Side-chain swaps in a nanobody against a YegP family protein

A lone lysine stands among the glutamates of this site on the target, a YegP family protein from a Flavobacteriales bacterium. It lies on a helix next to strands that offer nonpolar side chains and exposed backbone. All structures here are computed, as is every verdict on whether a swap helps, harms or preserves binding; nothing is measured.

Target: MSTFELFRDTNNDLCFQLKTASGKVLLTSEGFESKAEAEEAIERAVSLAPEARSYERSRSEEGHGFTLQSYDGEIVATGELFATTGERDKAIEAVKDNAEEAEVVGYDR

Starting nanobody, numbered sequentially: QVQLVESGGGLVQAEGSLRLSCLVSGDAVSKHMVGWYRQAPGKQREFVARIISDGKTSYADSVRGRFTISKDNSKKTLYLQMGSLQPEDTAVYYCRLLTFDGYWGQGTQVTVSS

In silico complex, binder last:
């Protein structure tokens, strides 16, 4: 089963990742000050994920990426980087497929 | 701390209907994502349906069109209306509060006879 998983980043901020059942990372959030803020962001991600307009595609020297954004342009979470636009677009489809069914799991010290 | 209590399971004939209820302590059903999962004998637990705090719903493909998730915030209750039941729907059904510290209910058995 896919998961929204809580973790702490290198700055000790609470973040979430959307992972597939096999553990592949699909989305990584910005940092939050509290679990409640992270949970609210997960709910926004669940609400936005089915909507094609929620995805902002990008290109850089490191590859092709995307963000999941609220309708006012606030970034909720960021996808991985890919060598091709085809791989990036498949990852967007994987977000749509996995966010709907995902469990919410926490790791907190 | 948070308690979830399922009820409404039982034996039902194929093509029949059943309504599950889950009473959730506090105001958690109004503030958080809540959902139903099920586990058949010898199988992994699987997603059935979810409702987010603003009322948007999601369903597993195997139940879409047959099951309806809903909630009543004033009664602190999550519901699963199950229609067109088939033997493959036989499982223990669990309600779940989808938070990092969230809990599972104890489950309610649904048995669909052919």
């Amino acid at each position: 089963m896919s998961t929204f998983e809580l973790f702490r980043d290198t700055n000790n901020d609470l973040c979430f990742q959307l992972k597939t059942a096999s553990g592949k990372v699909l989305l990584t959030s910005e940092g939050f000050e509290s679990k409640a803020e992270a949970e609210e962001a997960i709910e926004r991600a669940v609400s936005l994920a089915p909507e094609a307009r929620s995805y902002e595609r990008s290109r850089s020297e490191e590859g092709h990426g995307f963000t999941l954004q609220s309708y006012d342009g606030e970034i909720v979470a960021t996808g991985e980087l890919f060598a091709t636009t085809g791989e990036r677009d498949k990852a967007i489809e994987a977000v749509k497929d996995n966010a709907e069914e995902a469990e919410v799991v926490g790791y907190d010290r | 701390q948070v308690q979830l209590v399922e009820s409404g399971g039982g034996l039902v004939q194929a093509e029949g209907s059943l309504r599950l209820s889950c009473l959730v302590s506090g105001d958690a059903v109004s503030k958080h994502m809540v959902g139903w999962y099920r586990q058949a004998p010898g199988k992994q637990r699987e997603f059935v349906a979810r409702i987010i705090s603003d009322g948007k719903t999601s369903y597993a493909d195997s139940v879409r069109g047959r099951f309806t998730i809903s909630k009543d915030n004033s009664k602190k209750t999550l519901y699963l209306q199950m229609g067109s039941l088939q033997p493959e729907d036989t499982a223990v059904y669990y309600c779940r509060l989808l938070t990092f510290d969230g809990y599972w209910g104890q489950g309610t058995q649904v048995t669909v006879s052919s």

At the start, the binder's CDR1 and CDR2 meet the target helix around E43 and V46. CDR3 reaches between that helix and the target strand carrying E103 and V104, while framework residues cover target M1, E100, E101 and E103.

Step 1 is F100R, in CDR3. The variant is predicted to be a far weaker binder than the starting design. Binder F100 nestles among target L6, K35, A38, E39, I42 and V104 through G106, whereas the arginine variant cannot be placed reliably. Despite the acidic surroundings, this largely nonpolar pocket seems unsuited to a charged group.

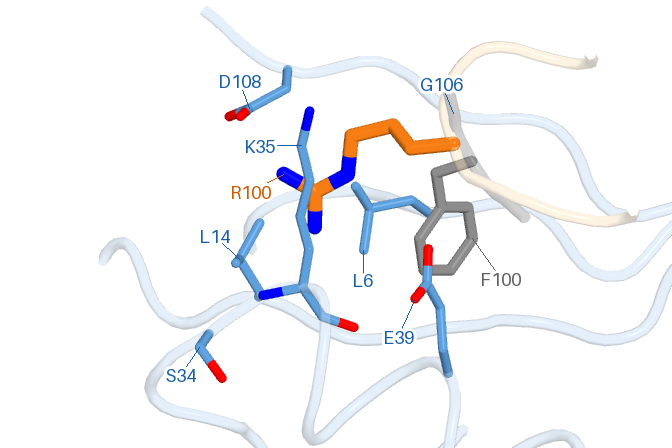
F100R laid onto the earlier pose, with the old side chain gray, the new one orange, and target residues including L6, K35 and E39 blue. Dashes in these pictures mark polar contacts in a single prediction; the text follows the consensus of the predictions, so the two can differ.

Step 2 is S53L+S58Y, both in CDR2. Predicted affinity is severely compromised. Binder S53 hydrogen-bonds to target E43 through both backbone and side chain, and binder S58 rests against target E100. No convincing complex forms after the swaps. A lost hydroxyl at 53 or crowding at 58 could be responsible.

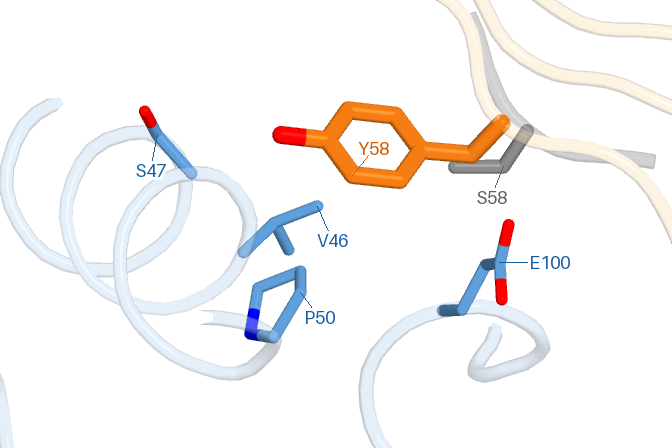
S58Y with target V46, S47, P50 and E100.

Step 3, M33H in CDR1, gives a large predicted loss of affinity. Binder M33 lies against target E43 and V46, and with histidine the docking becomes uncertain. A rigid, polar ring probably cannot follow the helix surface as flexible methionine does.

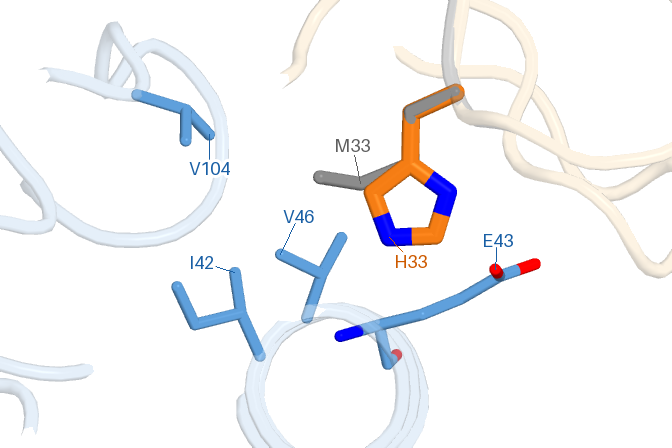
M33H laid onto the earlier pose, with target I42, E43, V46 and V104.

Step 4 is I52L, in CDR2. Between the starting design and this variant, the better predicted binder is the variant. Leucine keeps the contact with target E43 and also reaches target S47, suggesting that branching farther from the backbone fits the helix better. The gain comes even though binder D54 now sits near the like-charged target E43. I52L is carried forward.

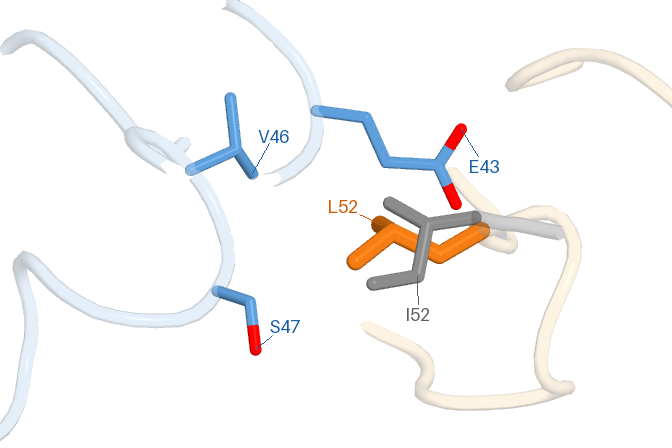
I52L with target E43, V46 and S47.

Step 5 is L98Q, in CDR3. Taken on its own, it appears to favor predicted binding. Glutamine still leans on target V104 and adds a hydrogen bond to its backbone, while binder Y37 gains one to the backbone of target E101. An amide can pair with exposed strand backbone as leucine cannot, which plausibly explains the gain. L98Q is kept.

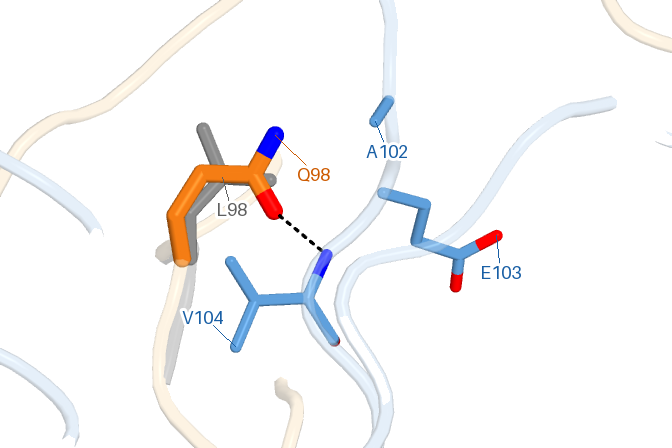
L98Q with target A102, E103 and V104.

Step 6 is K56Y+R96Y, in CDR2 and CDR3. This variant is modelled as a much weaker binder than the best design so far. Binder K56 hydrogen-bonds to target S47, and binder R96 forms a salt bridge with target E103 and a hydrogen bond to the V104 backbone. The double tyrosine variant finds no dependable placement. Removing two positive charges beside an acidic surface may hurt, as may the bulky rings.

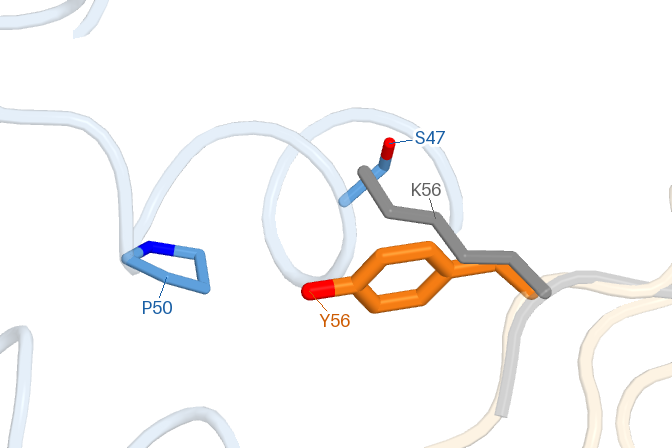
K56Y laid onto the earlier pose, with target S47 and P50.

Step 7 is H32R+K56N, in CDR1 and CDR2. Computed affinity is compromised. Binder H32 only grazes target E39 and E43, and arginine makes a salt bridge with E39. The shorter binder N56, however, loses the hydrogen bond to target S47. That loss, or the missing lysine charge, may outweigh the new bridge, but neither swap is tested alone.

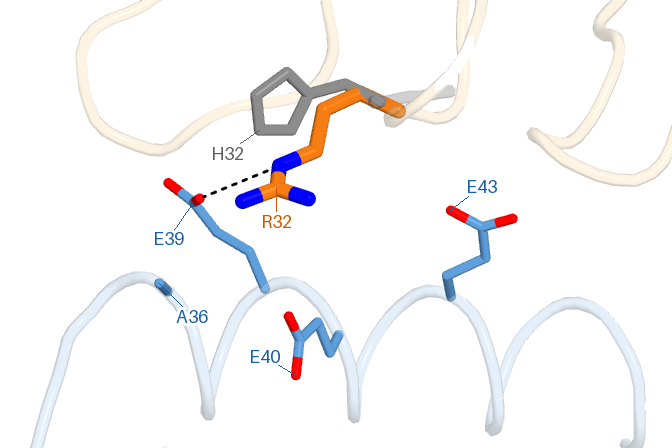
H32R with target A36, E39, E40 and E43.

Step 8, S58N in CDR2, comes out near parity in predicted affinity. Asparagine rests on target E100 as serine does. Binder L52 picks up target V46, while binder Y37 loses its bond to target E101 and binder F47 leaves target E100. These shifts may roughly cancel, and serine stays.

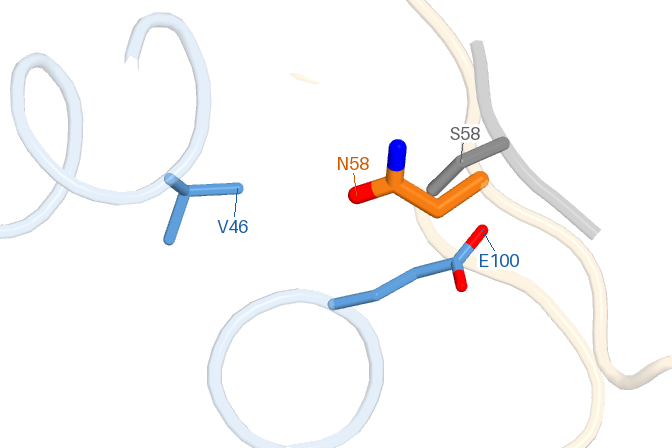
S58N with target V46 and E100.

Step 9 is R96H, in CDR3. Of the variant and the best design so far, neither is clearly the better predicted binder. Histidine gives up the salt bridge to target E103 and the hydrogen bond to target V104, and binder Q98 loses its V104 bond too. Binder F100 trades target A38 and E39 for L14, and binder R50 gains target V46. The contacts do not readily explain why these losses cost so little. Arginine stays.

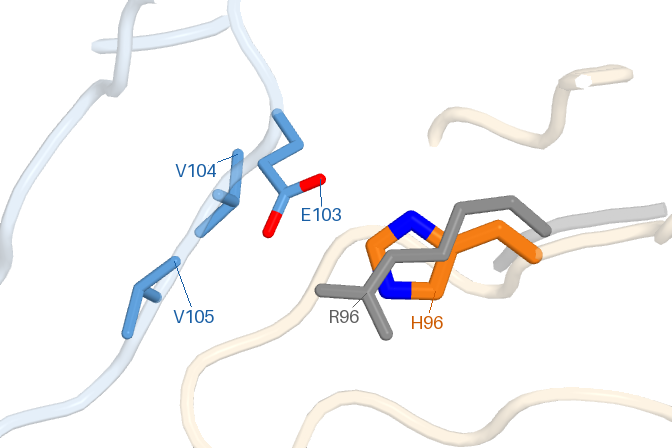
R96H with target E103, V104 and V105.

Step 10 is D101L, in CDR3. By itself, it strongly disfavors predicted binding. Binder D101 forms a salt bridge with target K35, the site's lone lysine, and the leucine variant has no trustworthy bound arrangement. That charge pair probably helps anchor the loop beside the pocket holding binder F100.

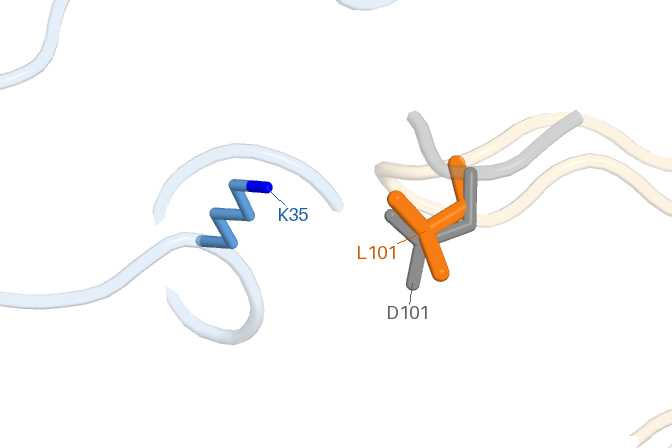
D101L laid onto the earlier pose, with target K35.

Step 11 is M33K, in CDR1. The variant is expected to bind far more weakly than the best design so far. Methionine's fit against target E43 and V46 gives way to an unresolved complex. Lysine might seem a good partner for E43, but together with the histidine result, this suggests that the position needs nonpolar packing.

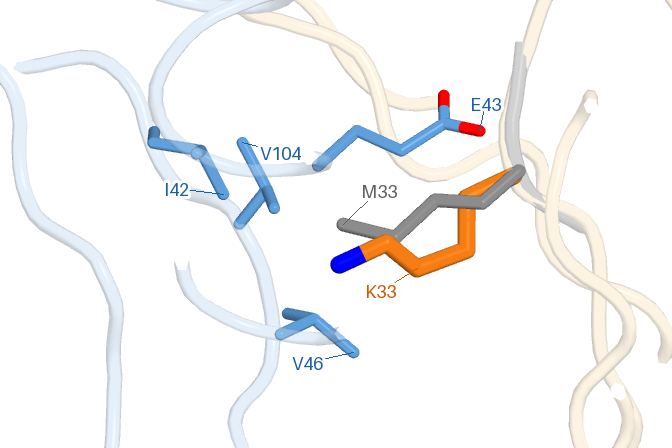
M33K laid onto the earlier pose, with target I42, E43, V46 and V104.

Step 12 is S53F+Q98D, in CDR2 and CDR3. Modelled affinity is reduced. Binder F53 lies against target E43 and keeps its backbone hydrogen bond, but the hydroxyl bond is gone. Binder D98 scarcely reaches target V104. Binder M33, Y37 and R45 also lose their links to target V46, E101 and M1, respectively. A short, negative side chain seems a poor match for this acidic stretch, though either swap could contribute.

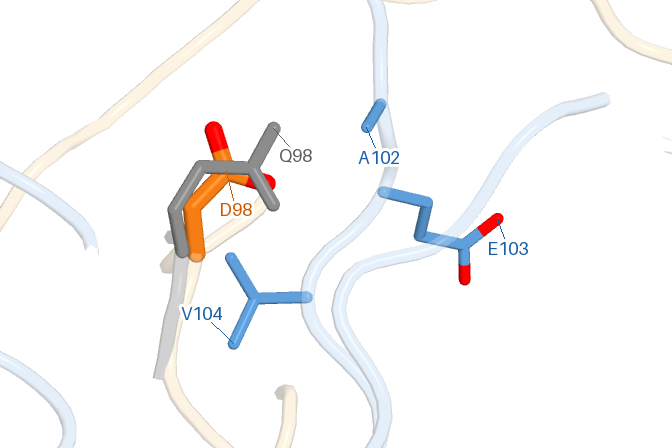
Q98D with target A102, E103 and V104.

Step 13, S53Y+F100M in CDR2 and CDR3, brings a steep predicted loss of affinity. Binder Y53 likewise keeps the backbone bond to target E43 and loses the side-chain one. Binder M100 retains its backbone bonds but leaves target A38, I42, V104 and V105, reaching L14 and D108 instead. Poorer filling of the pocket may add to the loss of serine; the pairing prevents a firm assignment.

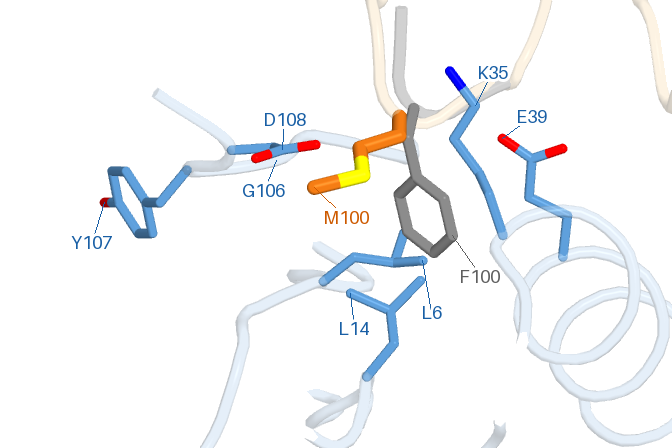
F100M with target residues including L6, L14, K35, G106 and D108.

Step 14 is V29L+S58A, in CDR1 and CDR2. Compared with the best design so far, the variant is the better predicted binder. Binder position 29 has no lasting target contact either way, and binder A58 still touches target E100. Binder Q98 gains a hydrogen bond to the backbone of target A102, while binder K56 loses its bond to target S47. A subtle reseating may be responsible, with neither swap isolated. Both are carried forward.

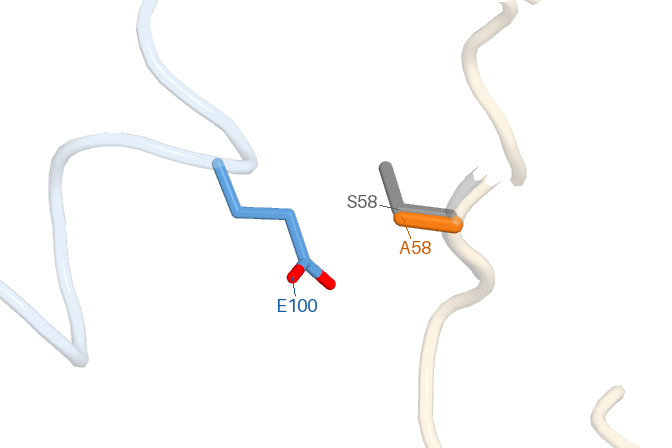
S58A with target E100.

Step 15 is V34M+Y59R, in CDR1 and CDR2. Taken together, the swaps appear to favor predicted binding. Binder Y59 merely brushes target E100, and neither new residue holds a target contact. Binder L52 now reaches target V46, so the benefit may come indirectly through loop positioning, but the contacts explain little. Both swaps are kept.

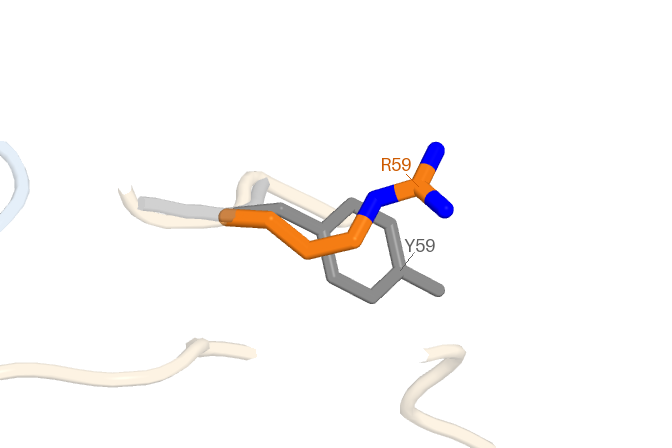
Y59R, with no target residue near enough to be drawn.

Step 16 is R59E, in CDR2. The variant is predicted to bind about as well as the best design so far. Neither side chain engages the target steadily, which probably explains why reversing the charge matters so little. Arginine stays.

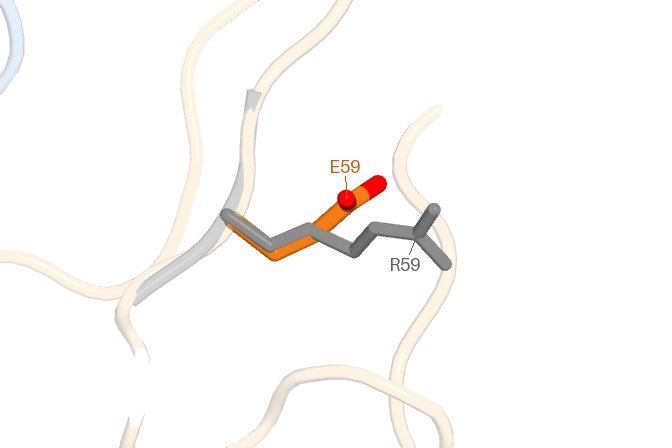
R59E, with no target residue near enough to be drawn.

Step 17 is K31Y+F100W, in CDR1 and CDR3. Computed affinity is essentially unaltered. Binder position 31 only skims target E43 in either form. Binder W100 keeps the backbone bonds to target E39 and G106 but shifts from A38, I42, V104 and V105 toward L14, Y107 and D108. Binder R96 and D101 lose their salt bridges, while binder M33 gains a backbone bond to target E43 and binder Y37 meets target E103. The new contacts may offset the losses. Neither swap is kept.

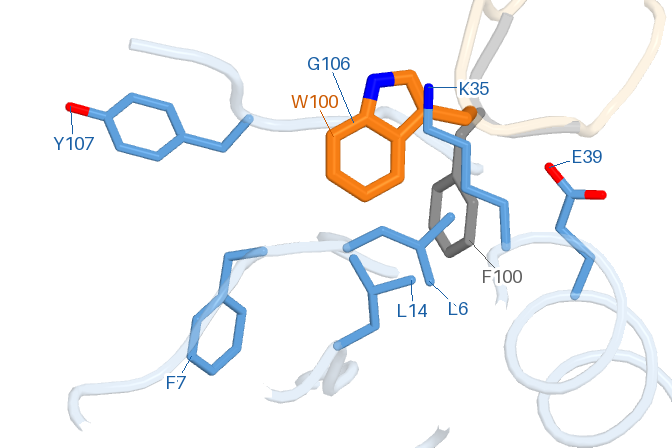
F100W with target residues including L6, L14, K35, G106 and Y107.

Step 18, L52A+S53A in CDR2, gives a large predicted drop in affinity. Binder L52 covers target E43, V46 and S47, and binder S53 hydrogen-bonds to E43. With both trimmed to alanine, no reliable complex emerges. Removing the packing and the hydroxyl together probably loosens the loop's hold on the helix.

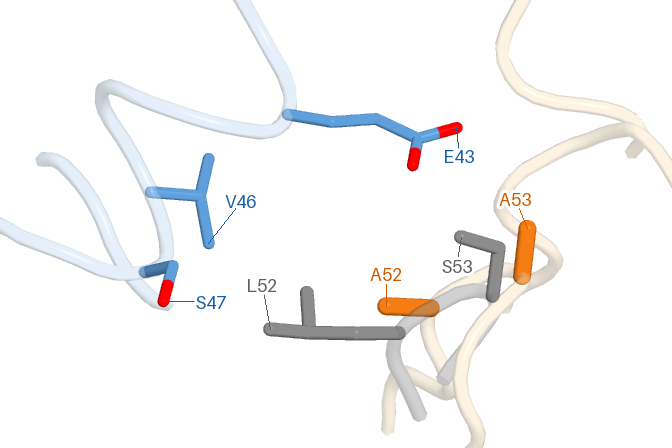
L52A+S53A with target E43, V46 and S47.

The best design overall is the one from step 15, carrying V29L+V34M+I52L+S58A+Y59R+L98Q. It is predicted to bind far better than the start, and its interface is modelled with confidence.

Final nanobody: QVQLVESGGGLVQAEGSLRLSCLVSGDALSKHMMGWYRQAPGKQREFVARILSDGKTARADSVRGRFTISKDNSKKTLYLQMGSLQPEDTAVYYCRLQTFDGYWGQGTQVTVSS

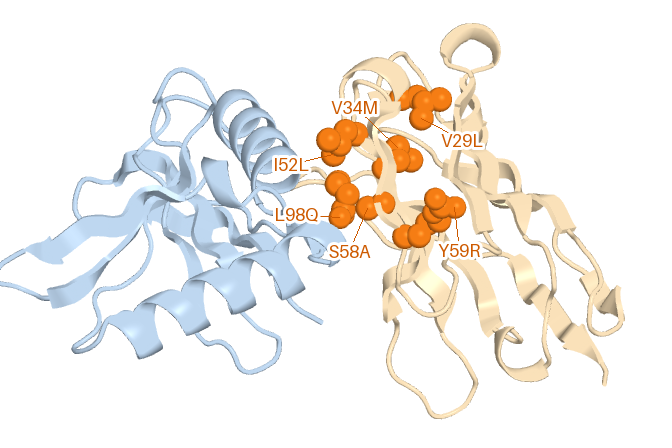
The whole final complex, with the target pale blue, the binder pale orange, and side chains that differ from the start as orange spheres.

In CDR3, the predictions favor an aromatic side chain at binder position 100, between the target's helix and strands. Phenylalanine fits, and tryptophan is tolerated alongside K31Y. They favor aspartate at binder 101, facing target K35, and glutamine at binder 98, where a neutral amide reaches the backbone of target A102 and V104. Arginine at binder 96 pairs with target E103, although histidine does about as well. Nearby, the untested framework residues Y37, R45, F47 and W104 of the binder cover target M1 and E100 through E103.

Along the target helix at E43, V46 and S47, the predictions favor flexible, nonpolar methionine at binder 33, leucine at 52 and small, hydrogen-bonding serine at 53. Every replacement of that serine fares worse, though always with a second swap, and the same holds for lysine at binder 56. Smaller side chains suit binder 58, while binder 59 accepts either charge.

The predictions argue against histidine or lysine at binder 33, arginine at 100, leucine at 101, and trimming 52 and 53 together. Although the site is acidic, they favor close nonpolar fit and well-placed hydrogen bonds over simply adding positive charge.